Our target was a response regulatory domain-containing protein from the Microgenomates group, possibly just one domain of it. The site was a patch of loops and helices where hydrophobic side chains lay among charged ones, and the binder was a nanobody. All structures and binding effects here were computed, not measured in a laboratory.

The target sequence: MKSILLVEDDLDIQTIYSQKLELEGYKVLLASDAHQGLSILKSDHQDLILLDIMLPGKINGFEFLEYIKKDEKLKNIPIIVLTNLDTEKESALRLGARDYLIKANTNLNEIVAKVKKYI

The starting nanobody: QVQLQESGGGLVQPGGSLRLSCTASESISNFLFMGWYRQISGKERELVARITSLGLYRDYSDSVKGRFTITRDNTKNTVYLQMNSLKRGDTAVYYCNASRIRNKKLDDIWGQGTQVTVSS

Numbering runs sequentially along each chain, without an antibody scheme. At the start, the binder's CDR1 lay against the target's Asn60 and Phe62, CDR2 followed the helix carrying Glu63 and Glu66, and CDR3 reached Asp9, Met54 and Leu85.

## Round 1: CDR1 and CDR2

Mutating Leu32 to Phe, Ser53 to Asn and Leu54 to Ala made for a better predicted binder, which became the working design. Leu32 had packed only on the target's Asn60, whereas Phe also reached Ile53, Met54 and Phe62, hydrophobic company for an aromatic ring.

The pose shifted. The binder's position 53 traded a hydrogen bond to Asn60 for one to the Gly57 backbone, and the backbone at 54 switched from Glu66 to Glu63. No single mutation could claim the credit.

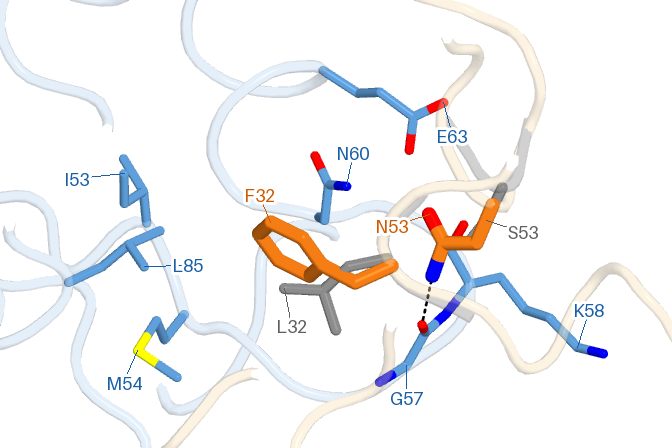
Leu32 to Phe and Ser53 to Asn near the target's Met54, Gly57 and Asn60, with the old binder laid onto the new pose (old side chains gray, new orange, target blue). Each close-up shows one of several predicted models, with close polar atoms joined by dashes; only those that persist from model to model count as bonds in the text.

## Round 2: Positions 32 and 57

The binder with Phe32 to Lys and Tyr57 to Phe was predicted to fall far short of the working design. It had no reliable pose, so its contacts were unknown. Putting a charge beside the target's Met54 and Phe62 seemed costlier than removing a tyrosine hydroxyl, but the two were not separated.

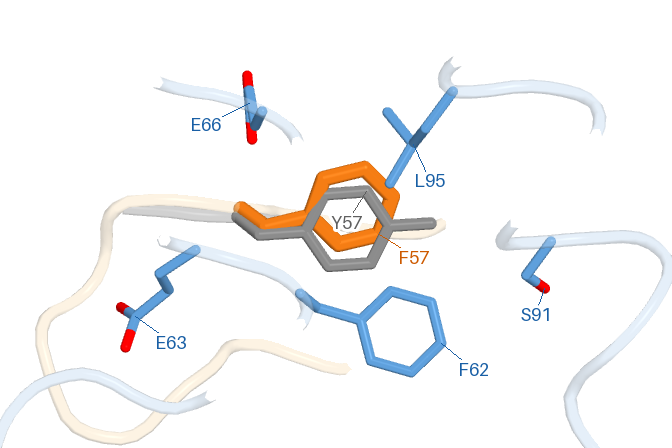
Tyr57 to Phe, laid onto the earlier pose, near the target's Phe62 and Leu95.

## Round 3: Position 101

In silico, Ile101 to Arg raised affinity, and we kept it. In CDR3, Ile had simply packed on the target's Met54. Arg held that contact, extended along Leu55 and Pro56, hydrogen-bonded to the Met54 backbone and formed a salt bridge with Asp9. Its long stem and charged tip apparently suited a hydrophobic patch with an acidic edge.

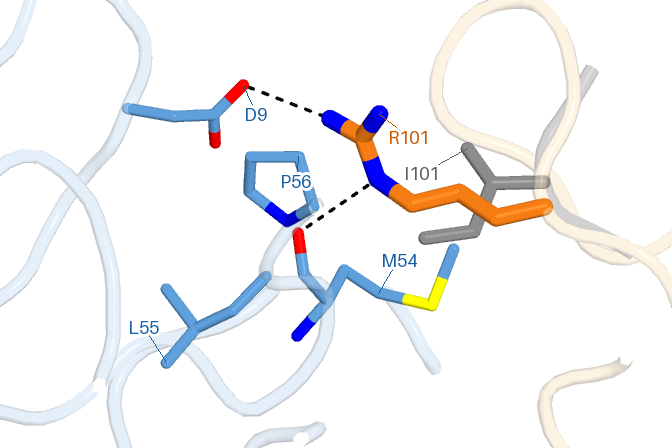
Ile101 to Arg beside the target's Asp9, Met54, Leu55 and Pro56.

## Round 4: Position 57

For the Tyr57 to Thr variant, predicted binding strength shrank, and we set it aside. The CDR2 tyrosine had packed on the target's Phe62, Glu66 and Leu95. Thr offered only a hydrogen bond to Glu66, probably a poor exchange for the ring's broad surface.

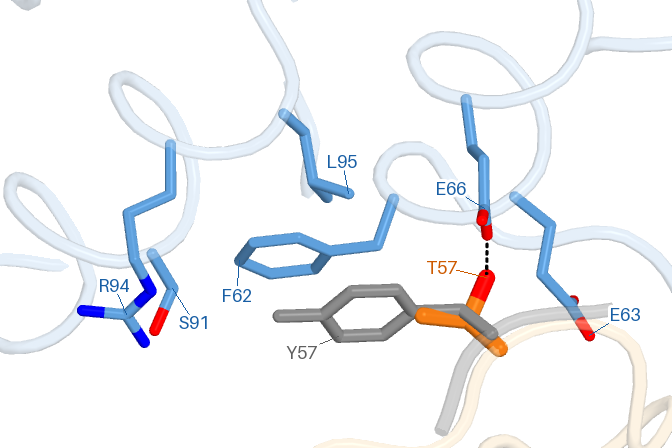
Tyr57 to Thr near the target's Phe62, Glu66 and Leu95.

## Round 5: Positions 52 and 105

When Thr52 to Ala and Lys105 to Arg were applied, modelled binding strengthened, and both were carried forward. Ala52 still packed on the target's Glu63 but gave up the hydrogen bond, while position 105 only grazed Met54 either way.

Nearby, the binder's Ala54 gained a backbone hydrogen bond with Lys58 and packing on Ile59, although its Lys104 lost a salt bridge to Asp9. Perhaps the smaller residue let CDR2 settle closer, but neither mutation was tested alone.

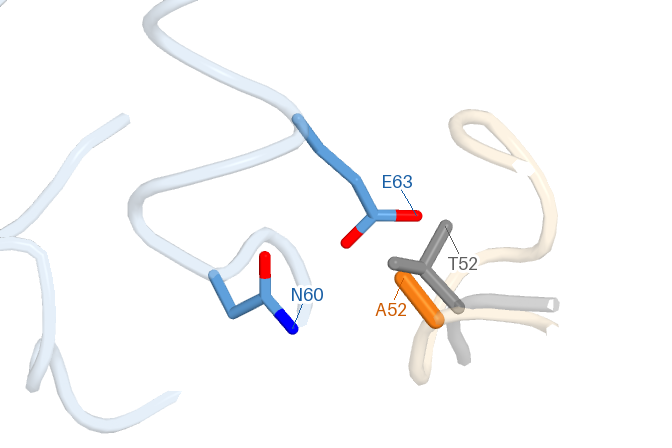
Thr52 to Ala beside the target's Asn60 and Glu63.

## Round 6: Positions 32, 50 and 104

Next came Phe32 to Thr, Arg50 to Tyr and Lys104 to Ser, predicted to bind far more loosely and discarded. No dependable pose emerged. The binder lost both the ring at 32 and the arginine that had paired with the target's Glu88 and hydrogen-bonded to Ser91, and either loss could have mattered. Lys104 had only brushed the surface.

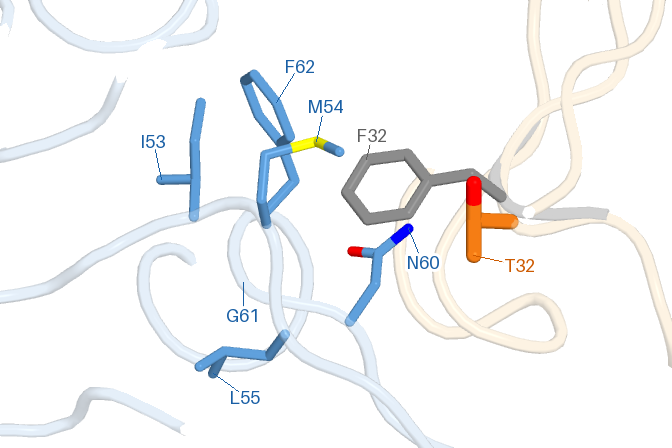
Phe32 to Thr, laid onto the earlier pose, near the target's Met54, Asn60 and Phe62.

## Round 7: Positions 32, 57 and 105

Phe32 to Asn, Tyr57 to Trp and Arg105 to Tyr made for a much worse predicted binder, which we dropped. The model could not place it with confidence. A small amide was presumably a poor substitute for Phe against the target's Met54 and Phe62, though the new aromatics may have contributed.

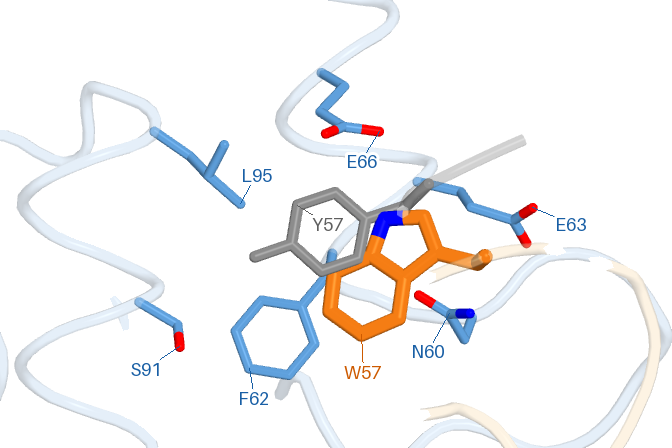
Tyr57 to Trp near the target's Phe62, Glu63, Glu66 and Leu95.

## Round 8: Position 55

The binder with Gly55 to Arg was predicted to underperform the working design by a wide margin. The glycine backbone had hydrogen-bonded to the target's Glu63, but Arg found no lasting contact, despite that nearby acid. The binder's Arg50, Asn53 and Ala54 also lost hydrogen bonds, suggesting that this CDR2 turn depended on glycine's small size or flexibility.

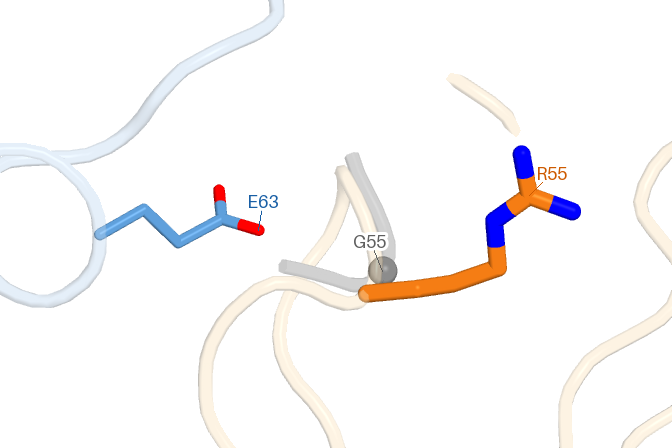
Gly55 to Arg near the target's Glu63.

## Round 9: Positions 54, 56 and 59

In silico, Ala54 to Lys, Leu56 to Asn and Asp59 to Trp sharply lowered affinity, and none was kept. There was no trustworthy pose to inspect. Previously, Ala54 had sat against the target's Lys58 and Ile59, Leu56 had packed on Glu63, and Asp59 had formed a salt bridge with Arg94. Crowding, charge repulsion and the lost bridge were all plausible causes.

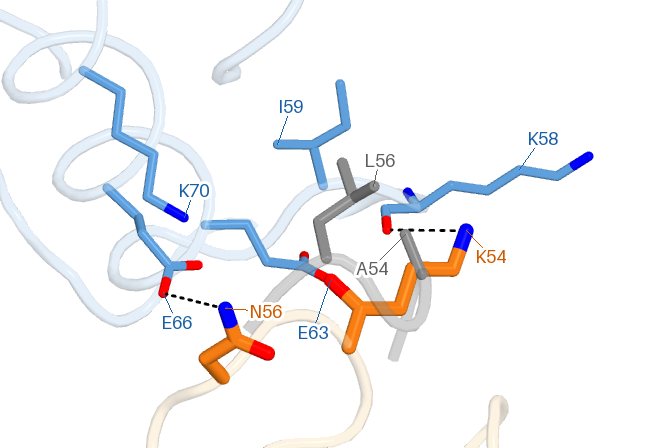
Ala54 to Lys and Leu56 to Asn near the target's Lys58, Ile59 and Glu63.

## Round 10: Positions 32, 103 and 105

For the variant with Phe32 to Val, Asn103 to Leu and Arg105 to Met, predicted binding fell steeply, so the working design stood. The pose was again uncertain. Both CDR3 residues had merely skimmed the target's Met54, so suspicion fell on Val, hydrophobic but much shorter than Phe.

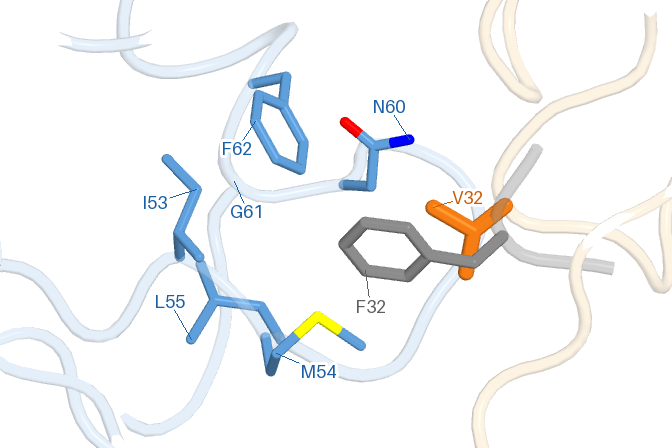
Phe32 to Val near the target's Met54, Asn60 and Phe62.

## Round 11: Positions 58, 99 and 104

When Arg58 to Ile, Ser99 to Lys and Lys104 to Ser were applied, modelled binding strengthened, giving a new working design. The contacts did not explain why. The binder's positions 58 and 99 had no stable target contact before or after, 104 stayed peripheral, and Ala54 even lost its backbone bond with the target's Lys58.

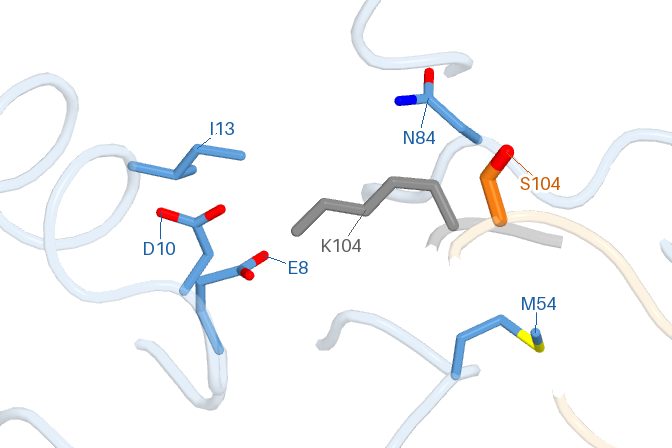
Lys104 to Ser near the target's Asp10, Met54 and Asn84.

## Round 12: Positions 32, 55 and 56

Then came Phe32 to Met, Gly55 to Ser and Leu56 to Met, predicted to be far looser and left behind. Met32 kept the target's Asn60 and Phe62 and gained Ile53, but lost Met54. Ser55 and Met56 retained their backbone bonds to Glu63, yet the binder's Ala54 came off Ile59 and its Tyr57 off Glu63. Losing either the ring or the glycine might have been responsible.

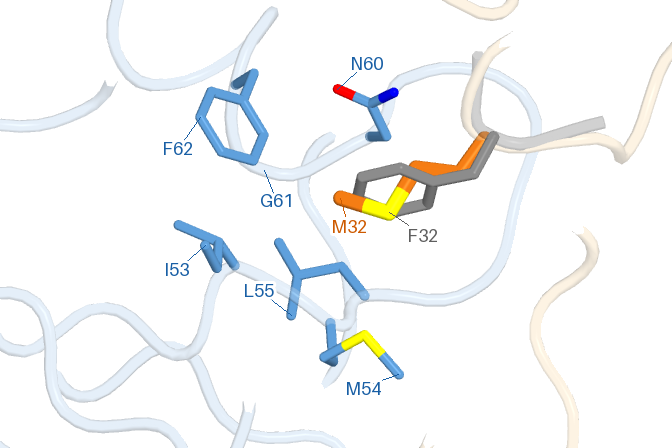
Phe32 to Met near the target's Ile53, Met54, Asn60 and Phe62.

## Round 13: Position 32

Phe32 to Ile alone made for a far worse predicted binder and was rejected. Ile still touched the target's Asn60 and Phe62 but missed Met54, and the binder's Arg101 lost its packing on Leu55 and Pro56. Hydrophobicity was evidently not enough, and the ring's reach and flat shape probably helped seat CDR3 too.

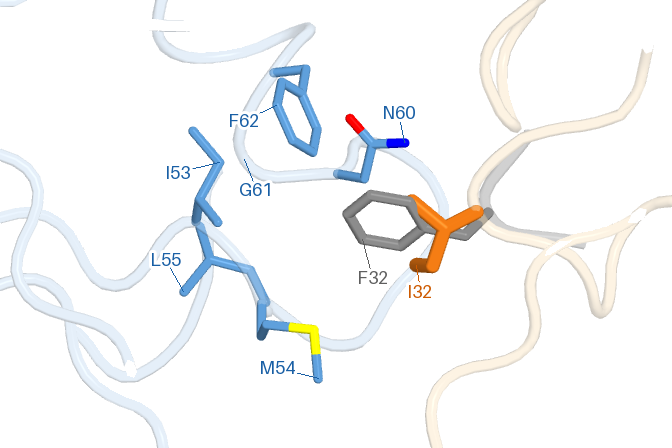
Phe32 to Ile near the target's Met54, Asn60 and Phe62.

## Round 14: Positions 100 and 108

The binder with Arg100 to Val and Asp108 to Ser roughly matched the working design in predicted binding and was not adopted. Neither CDR3 position engaged the target steadily, before or after. The binder's Asn53 and Ala54 gained hydrogen bonds to the target's Lys58 backbone without clear benefit.

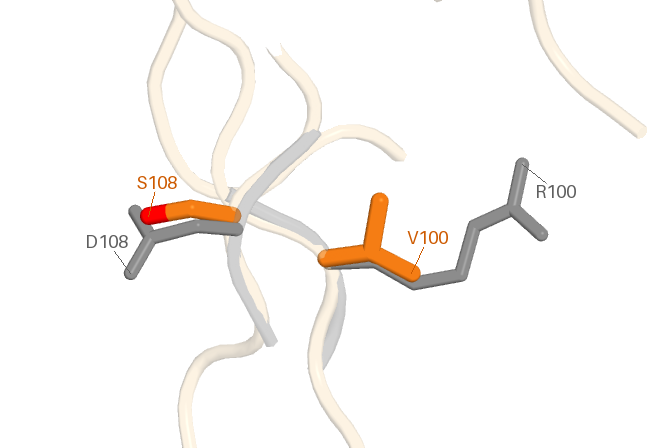
Arg100 to Val and Asp108 to Ser, with no target residue close enough to draw.

## Round 15: Positions 31 and 108

In silico, Phe31 to Leu with Asp108 to Ser left affinity about the same, and the working design stayed. Unlike its neighbour at 32, Phe31 had no persistent target contact, which likely explained the tolerance. The same bonds to Lys58 appeared, while the binder's Tyr57 lost its packing on Glu66.

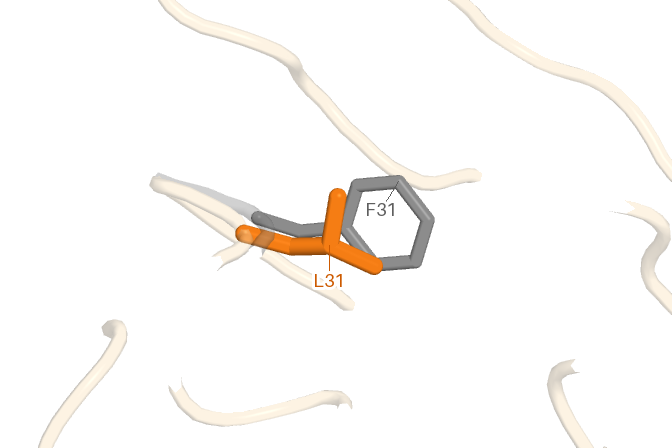
Phe31 to Leu, with no target residue close enough to draw.

## Round 16: Position 106

For the Leu106 to Val variant, predicted binding strength dropped greatly, and we kept Leu. Both packed on the target's Met54 and Leu85, so the contacts hardly explained a loss this large. The shorter, branched Val may have filled the space less well, and the binder's Ala54 also lost touch with Ile59.

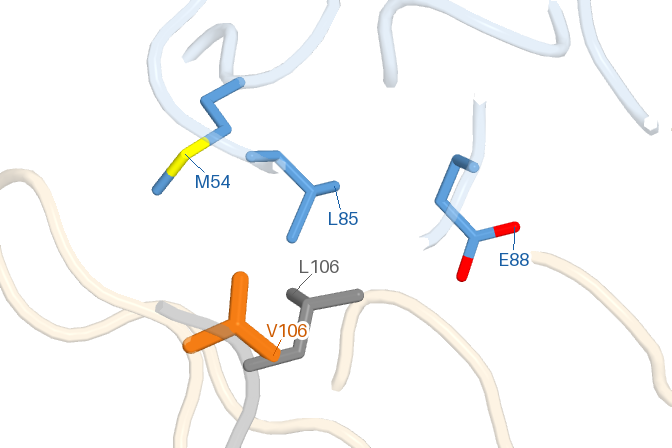
Leu106 to Val beside the target's Met54, Leu85 and Glu88.

## What the predictions favored

The best design came from round 11 and carried the mutations of rounds 1, 3, 5 and 11. It was predicted to bind far better than the start, with moderate confidence in its interface.

Its sequence: QVQLQESGGGLVQPGGSLRLSCTASESISNFFFMGWYRQISGKERELVARIANAGLYIDYSDSVKGRFTITRDNTKNTVYLQMNSLKRGDTAVYYCNAKRRRNSRLDDIWGQGTQVTVSS

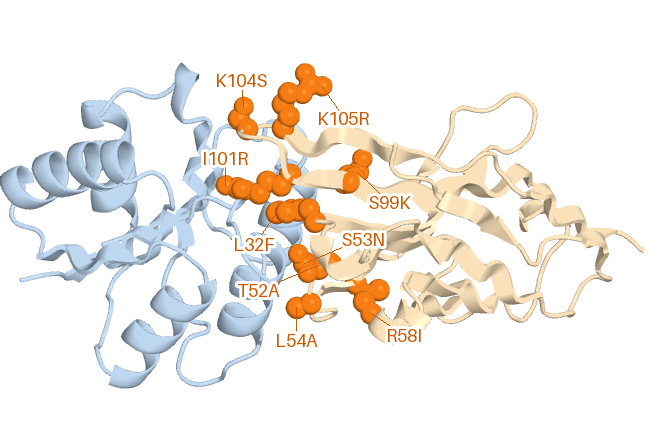
The final complex, with the target pale blue, the binder pale orange and side chains that differ from the start as orange spheres.

The predictions favored covering the target's Met54, Phe62, Leu85 and Leu95 with substantial hydrophobic side chains: Phe at the binder's position 32, Tyr at 57 and Leu at 106. At 101 they favored Arg, which combined packing with a salt bridge to Asp9. The binder's Arg50 and Asp59 paired with Glu88 and Arg94, though neither was tested alone.

They also favored a compact CDR2, with Ala52, Ala54 and Gly55, presenting its backbone to the target's Glu63. The changes to avoid were losing the ring at 32 or 57, shortening 106 and adding bulk at 55. Positions 31, 100 and 108, clear of the target, tolerated the substitutions tried.